The surface this binder covers is made of helices and loops, mixing charged, polar and hydrophobic side chains, on a TetR family regulatory protein from Paenibacillaceae.

Target sequence: MTADAIKKVARRHFALKGYEATSLDAIAKEIGIKKQSLYTHIQSKSELFSTVFKESVDSELAFVSQYFANLAEDASLQDQLYRFIAQYKTRYSRELNLRLILYLGFLVPEQQGDEIQKTVMQYFQFTQDKILSALKISSLKLRVSHEKFAIAFMNLLEGMLVELIYSGPDSFDLRLEASWDVFWHGVSRE

The starting design is a 65-residue minibinder with two helices: SAEREERAFERAREEYQQAVSELLHGGYTPELQAKVERAKVRFRAAQRALGAANERDEEEFRRGR

Predicted structure:
């Protein structure tokens, strides 16, 4: 579908270049449509960005919600929380929705308007809340409060995302393994 | 067209990402911090230049309709 193609290409341009540097002419050229055809599907670059950003945030919120709704009974919460962080590596290279959110949150955070920054913060706050809820229903024996665990976990996650965005995936696994090992020993009684 | 500006932007972004990676892996030395700041300035400048070039192309597009 042409509308879907426009949003897919636009998402990549926004995720790599940001709003200011993205060109509607370049998007149309890449898709292979005339400039006039682009405007039969969108009203403006601003409207296209708002639509794409909202869809990306909704997709990532849904991912987080589904991850914590589908925790497996036969796997420990420890393993499932580790995997929650680890799978960002694979998804970052393949999921334009995730790349856009992380570009706006980490690569050029000082250039974003208040609404975008608030929304990115809400995505991470939502994630923290899901972790807190999982802890409250678990039988884990911790040496720290659930709230302190969740805050520290989010610091670890965001540090791993910074590593991924600026350094790429090659050192991600080693750094996650080391950081998780220290984190887990610090928060767990067992 | 904005092809020259786009290539410059891509190079500046990559240089900025690499400088930050070096800082993260090599420590927070004054030398590496300064390298990151210079690369950030160049990246921001290239982003603005590409944005300006794209705005010129957008105005030509609207006027040519």
């Amino acid at each position: 579908m042409t509308a879907d193609a426009i949003k897919k290409v636009a998402r990549r341009h926004f995720a790599l270049k940001g709003y200011e540097a993205t060109s509607l002419d370049a998007i149309a050229k890449e898709i292979g449509i005339k400039k006039q055809s682009l405007y039969t599907h969108i009203q403006s670059k601003s409207e296209l960005f708002s639509t794409v950003f909202k869809e990306s945030v909704d997709s990532e919120l849904a991912f987080v919600s589904q991850y914590f709704a589908n925790l497996a009974e036969d796997a420990s919460l420890q393993d499932q929380l580790y995997r929650f962080i680890a799978q960002y590596k694979t998804r970052y290279s393949r999921e334009l929705n995730l790349r856009l959110i992380l570009y706006l949150g980490f690569l050029v955070p000082e250039q974003q308007g208040d609404e975008i920054q608030k929304t990115v913060m809400q995505y991470f706050q939502f994630t923290q809340d899901k972790i807190l809820s999982a802890l409250k229903i678990s039988s884990l024996k911790l040496r720290v409060s659930h709230e302190k665990f969740a805050i520290a976990f989010m610091n670890l996650l965001e540090g791993m995302l910074v590593e991924l965005i600026y350094s790429g995936p090659d050192s991600f696994d080693l750094r996650l393994e080391a950081s998780w090992d220290v984190f887990w020993h610090g928060v767990s009684r067992e | 067209s904005a092809e020259r500006e786009e290539r410059a932007f891509e190079r500046a972004r990559e240089e900025y990402q690499q400088a930050v990676s070096e800082l993260l892996h090599g420590g927070y030395t004054p030398e590496l911090q300064a390298k990151v700041e210079r690369a950030k300035v160049r990246f921001r400048a290239a982003q603005r230049a590409l944005g300006a070039a794209n705005e010129r192309d957008e105005e030509e597009f609207r006027r040519g309709r």

Every structure and binding outcome here comes from computation, not experiment. Each candidate carries one binder mutation and is compared with the parent sequence, the best design so far.

Q: After Ser21 to Tyr, does the binder hold the target more or less avidly?

A: Less avidly, the prediction says. Ser21, in the first helix, packs against and hydrogen-bonds to target Ser167. Tyrosine yields no reliable pose, perhaps because its rigid ring fits poorly there.

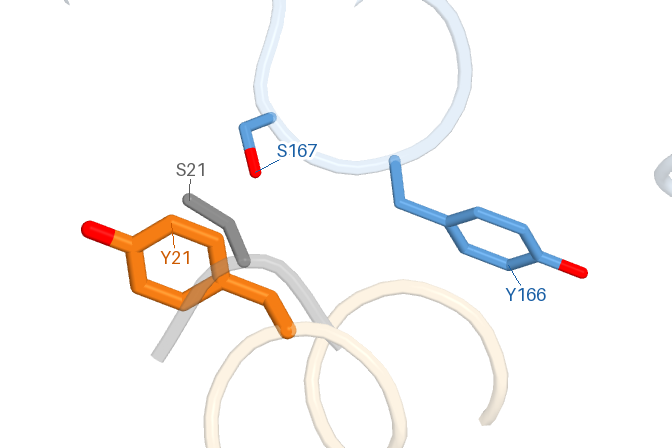
Ser21 to Tyr near target Tyr166 and Ser167, with the old side chain gray, the new one orange and target residues blue. Only one of the repeated predictions is pictured each time, with dashes for its possible hydrogen bonds; a bond that most other predictions lack is treated as absent in the text.

Q: Should we expect Asn54 to Leu to leave binding intact, or change it?

A: Change it, for the better, as modelled. In the second helix, Asn54 hydrogen-bonds to the backbone of target Ala21 and touches target Ser23. Leucine gives up the bond but lies against target Ala21, Thr22 and Ser23, while binder Phe9 also reaches that alanine. Nonpolar packing seems to suit this loop. Leu54 joins the parent sequence.

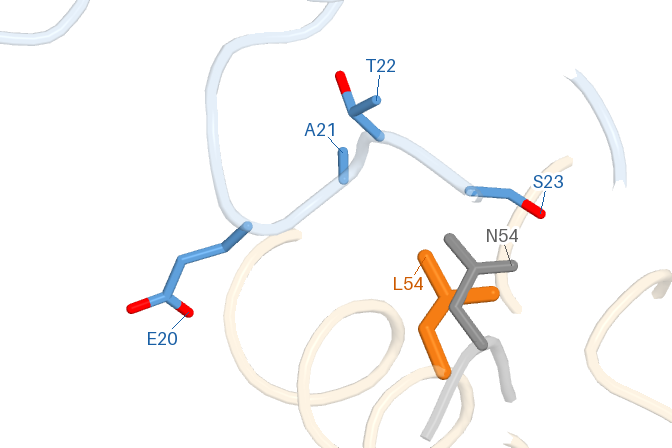
Asn54 to Leu beside target Glu20, Ala21, Thr22 and Ser23.

Q: Relative to the parent sequence, is the Ser21 to Asn candidate tighter or looser?

A: Looser, by prediction. Asparagine keeps serine's contacts with target Ser167, and binder Arg44 gains a salt bridge to target Glu110. However, binder Gln17 loses its backbone hydrogen bond to target Ile165 and its packing on target Tyr166, which may be the cost.

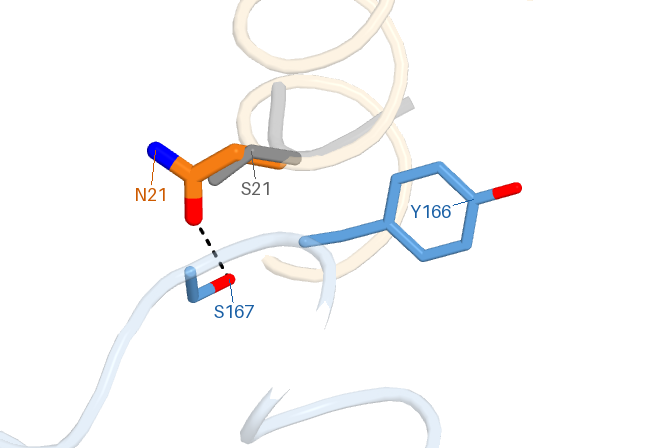
Ser21 to Asn near target Tyr166 and Ser167.

Q: With Ser21 to Lys, is the target bound more or less avidly?

A: Apparently neither; predicted binding is about the same, so serine stays. Lysine touches target Ser167 without hydrogen-bonding, suggesting that bond is dispensable. Binder Gln17 loses its bond to target Ile165, while binder Arg44 gains contacts with target Glu110 and Gln111.

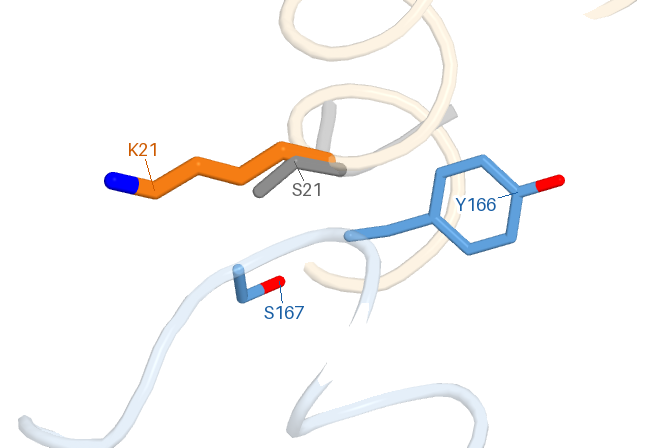
Ser21 to Lys near target Tyr166 and Ser167.

Q: Will His25 to Trp preserve binding or alter it?

A: Alter it, much for the worse, in the model. His25, in the first helix, hydrogen-bonds to target Glu163 and Arg175. Tryptophan gives no dependable pose; it is bulkier and lacks histidine's accepting nitrogen, so it probably cannot serve both partners.

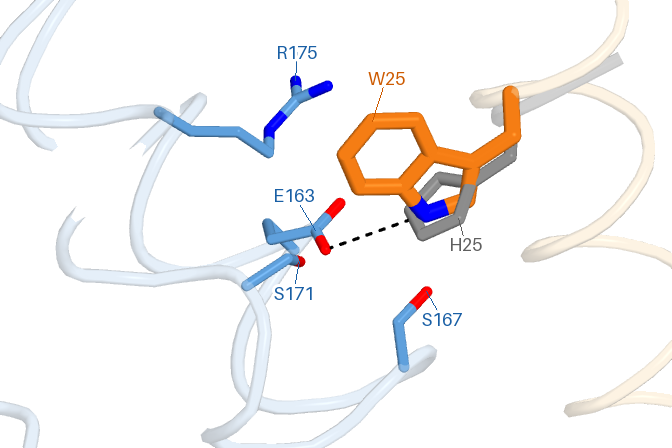
His25 to Trp among target Glu163, Ser167, Ser171 and Arg175.

Q: Does Phe61 to Arg make a tighter or a looser binder?

A: Far looser, as computed. Late in the second helix, Phe61 rests on target Lys35, Gln36 and Tyr39. Arginine leaves the pose uncertain, plausibly because it replaces a flat hydrophobic ring with a positive charge near that lysine.

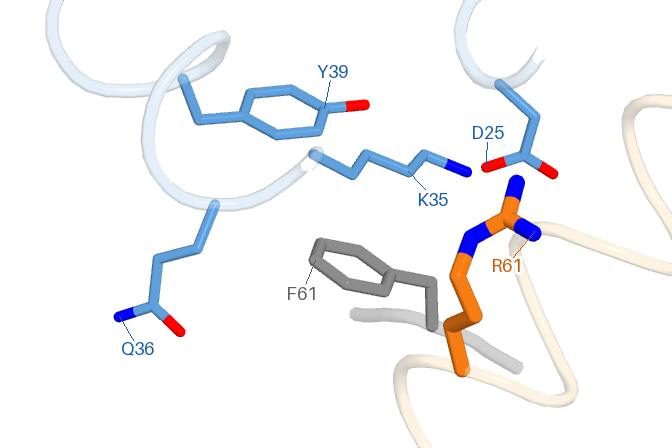
Phe61 to Arg, overlaid on the parent's pose, near target Asp25, Lys35, Gln36 and Tyr39.

Q: After Arg65 to Val, is binding more or less avid?

A: Much less avid, the model suggests. Arg65, the binder's last residue, touches target Gln36, whereas the shorter valine finds no lasting contact. Binder Phe61 also loses target Tyr39, and binder Gln17 loses target Leu107, hinting that the tail helps seat the whole binder.

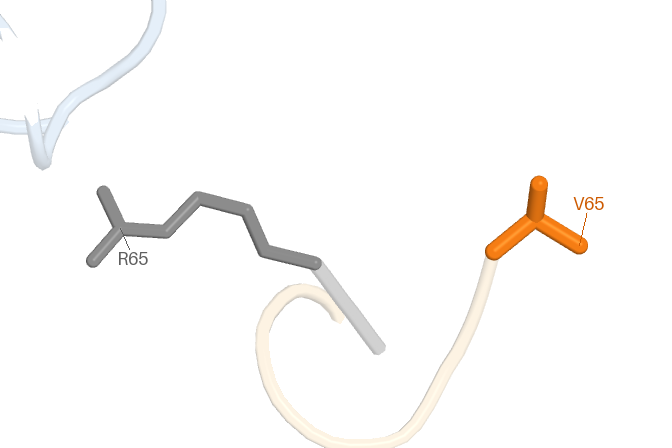
Arg65 to Val, with the old binder overlaid on the new pose and no target residue close enough to draw.

Q: Should Glu58 to Lys leave binding as it is, or shift it?

A: Shift it sharply for the worse, by prediction. Glu58, in the second helix, forms a salt bridge with target Lys35 and a hydrogen bond with target Tyr39. Reversing the charge likely turns attraction to Lys35 into repulsion, and no convincing pose emerges.

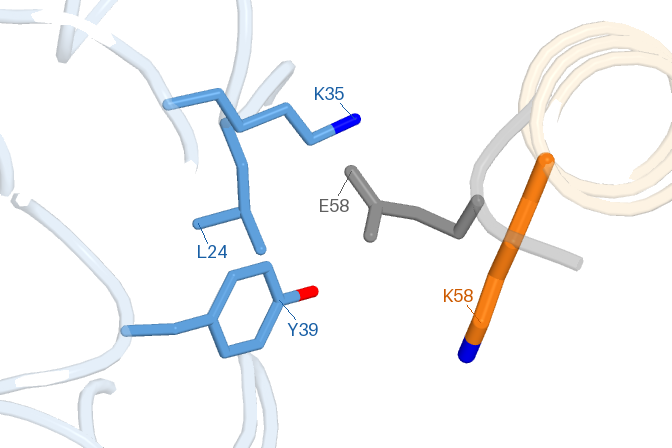
Glu58 to Lys, overlaid on the parent's pose, near target Leu24, Lys35 and Tyr39.

Q: Is the Phe43 to Met candidate tighter or looser than its parent?

A: Looser, as modelled. Phe43, in the second helix, leans on target Val108, which methionine only grazes. Binder Gln17 also loses its bond to target Ile165. A broad ring seems to fill this space better than a flexible chain.

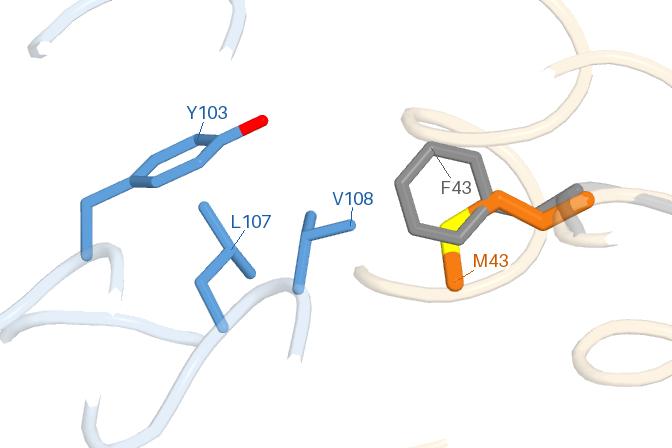
Phe43 to Met near target Tyr103, Leu107 and Val108.

Q: Following Leu54 to Met, does the binder grip more or less avidly?

A: Far less avidly, the computation indicates. Leucine covers target Ala21, Thr22 and Ser23, but methionine produces no trustworthy pose. Hydrophobicity alone seems insufficient; a compact, branched shape, which asparagine also has, may matter.

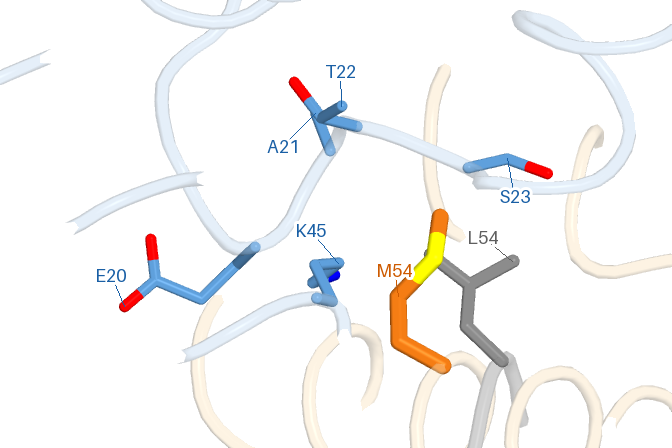
Leu54 to Met near target Glu20, Ala21, Thr22, Ser23 and Lys45.

Q: Would you expect Leu24 to Tyr to maintain binding or change it?

A: Change it, for the worse, in the prediction. In the first helix, binder Leu24 meets target Val162; tyrosine lies against target Glu163 instead. Binder Arg44 gains a salt bridge to target Glu110, but binder Gln17 loses target Ile165 and Tyr166. The larger ring probably disrupts a hydrophobic match.

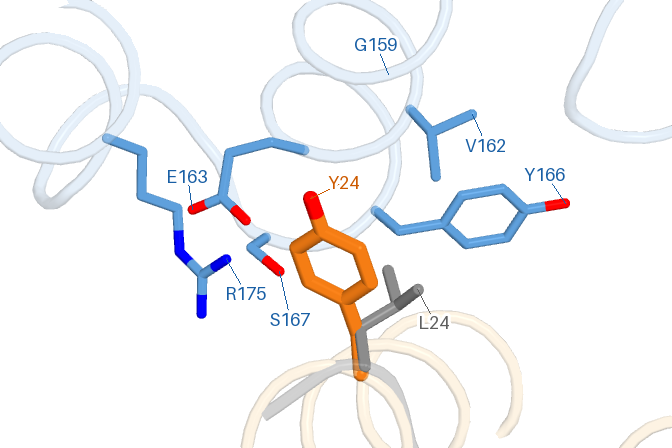
Leu24 to Tyr among target Gly159, Val162, Glu163, Tyr166, Ser167 and Arg175.

Q: Against the parent sequence, is Gln47 to Thr tighter or looser?

A: Far tighter, as predicted. Gln47, in the second helix, only brushes target Lys17, Glu20, Val108 and Glu110, and threonine just skims target Glu20. The gains lie nearby: binder Phe43 moves from target Val108 to Pro109, while binder Arg44 packs against target Glu110 and binder Arg48 forms a salt bridge with it. The shorter side chain may let the helix settle against this loop. Thr47 is carried forward.

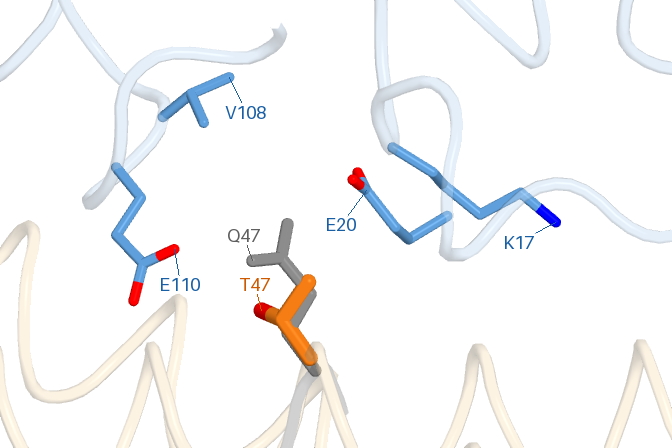
Gln47 to Thr near target Lys17, Glu20, Val108 and Glu110.

Q: In this new parent, does Ser21 to Lys make binding more or less avid?

A: Apparently neither; computed binding hardly moves, and serine remains. Lysine touches target Ser167, whose hydrogen bond passes to binder His25. Binder Tyr16, Gln17 and His25 lose contacts with target Leu107, Ile165 and Glu163, respectively, at no evident net cost.

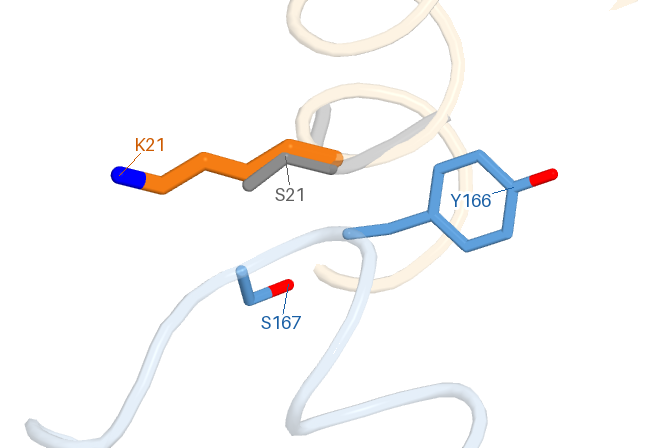
Ser21 to Lys in the Thr47 parent, near target Tyr166 and Ser167.

Q: Does Glu58 to Tyr leave binding intact, or change it?

A: Change it, greatly for the worse, as modelled. Tyrosine rests on target Tyr39 but forfeits the hydrogen bond to it, the salt bridge to target Lys35 and packing on target Leu24. Removing a like charge near target Asp25 does not compensate. Both substitutions here suggest the carboxylate matters.

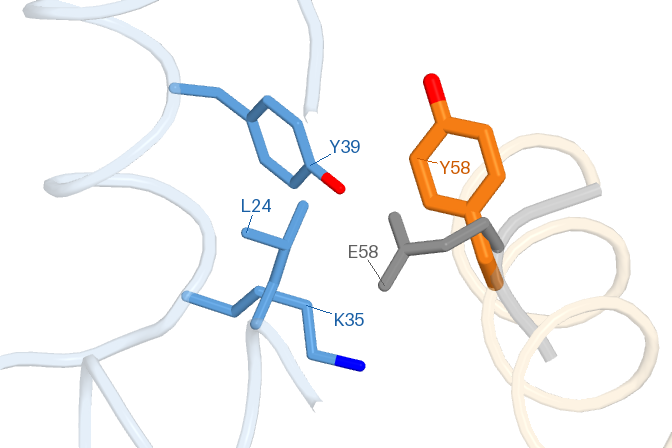
Glu58 to Tyr near target Leu24, Lys35 and Tyr39.

Q: Is the Arg13 to Gln candidate a tighter or a looser binder?

A: Tighter, by computation. Glutamine keeps this first-helix position's hydrogen bond to the backbone of target Leu16 and adds packing and a hydrogen bond with target Tyr103. Binder His25 also gains a bond to target Ser167. The shorter, neutral amide seems well placed to bridge Leu16 and Tyr103. Gln13 enters the parent sequence.

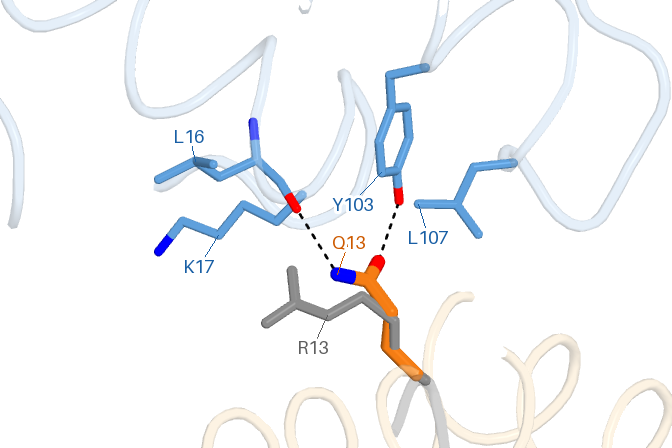
Arg13 to Gln among target Leu16, Lys17, Tyr103 and Leu107.

Q: After Gln17 to Asp, is the target held more or less avidly?

A: Much less avidly, the model says. In the first helix, Gln17 lies against target Leu107 and Tyr166 and hydrogen-bonds to the backbone of target Ile165. Aspartate keeps only Tyr166, and binder Gln13, Tyr16 and Thr47 lose packing on target Tyr103, Leu107 and Pro109, respectively. Short, charged and unable to donate a hydrogen bond, it probably suits this hydrophobic patch poorly.

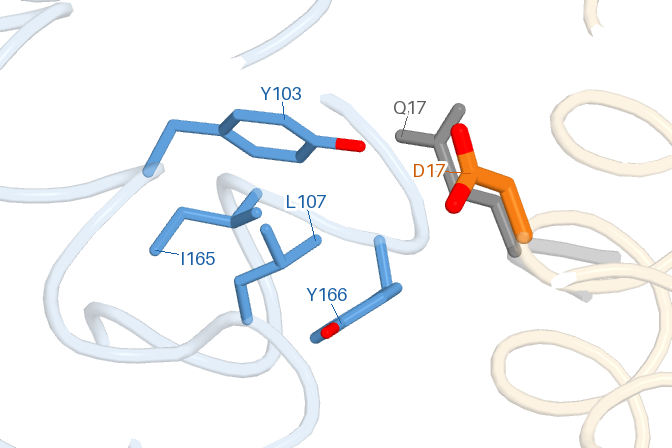
Gln17 to Asp among target Tyr103, Leu107, Ile165 and Tyr166.

The best design combines Asn54 to Leu, Gln47 to Thr and Arg13 to Gln. It has a confidently modelled interface and is predicted to bind far better than the starting design.

Final sequence: SAEREERAFERAQEEYQQAVSELLHGGYTPELQAKVERAKVRFRAATRALGAALERDEEEFRRGR

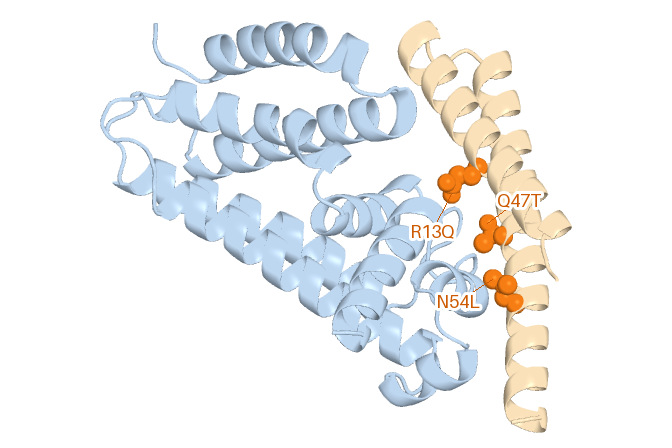
The final complex, with the target pale blue, the binder pale orange and side chains that differ from the start as orange spheres.

On the binder's first helix, the predictions favor neutral amides at 13 and 17, reaching target Tyr103 and the backbone at target Leu16 and Ile165. They also favor leucine at 24 against target Val162 and histidine at 25 beside target Glu163. Position 21 accepts serine or lysine.

On the second helix, they favor phenylalanine at 43 and a small threonine at 47, with arginines at 44 and 48 meeting the target's Pro109–Glu110 loop. Leucine at 54 covers target Ala21 and Ser23, glutamate at 58 and phenylalanine at 61 engage target Lys35 and Tyr39, and arginine is preferred to valine at 65.

The predictions argue against larger rings at binder positions 21, 24 and 25, asparagine at 21, aspartate at 17, methionine at 43 or 54, positive charge at 61, and giving up the carboxylate at 58.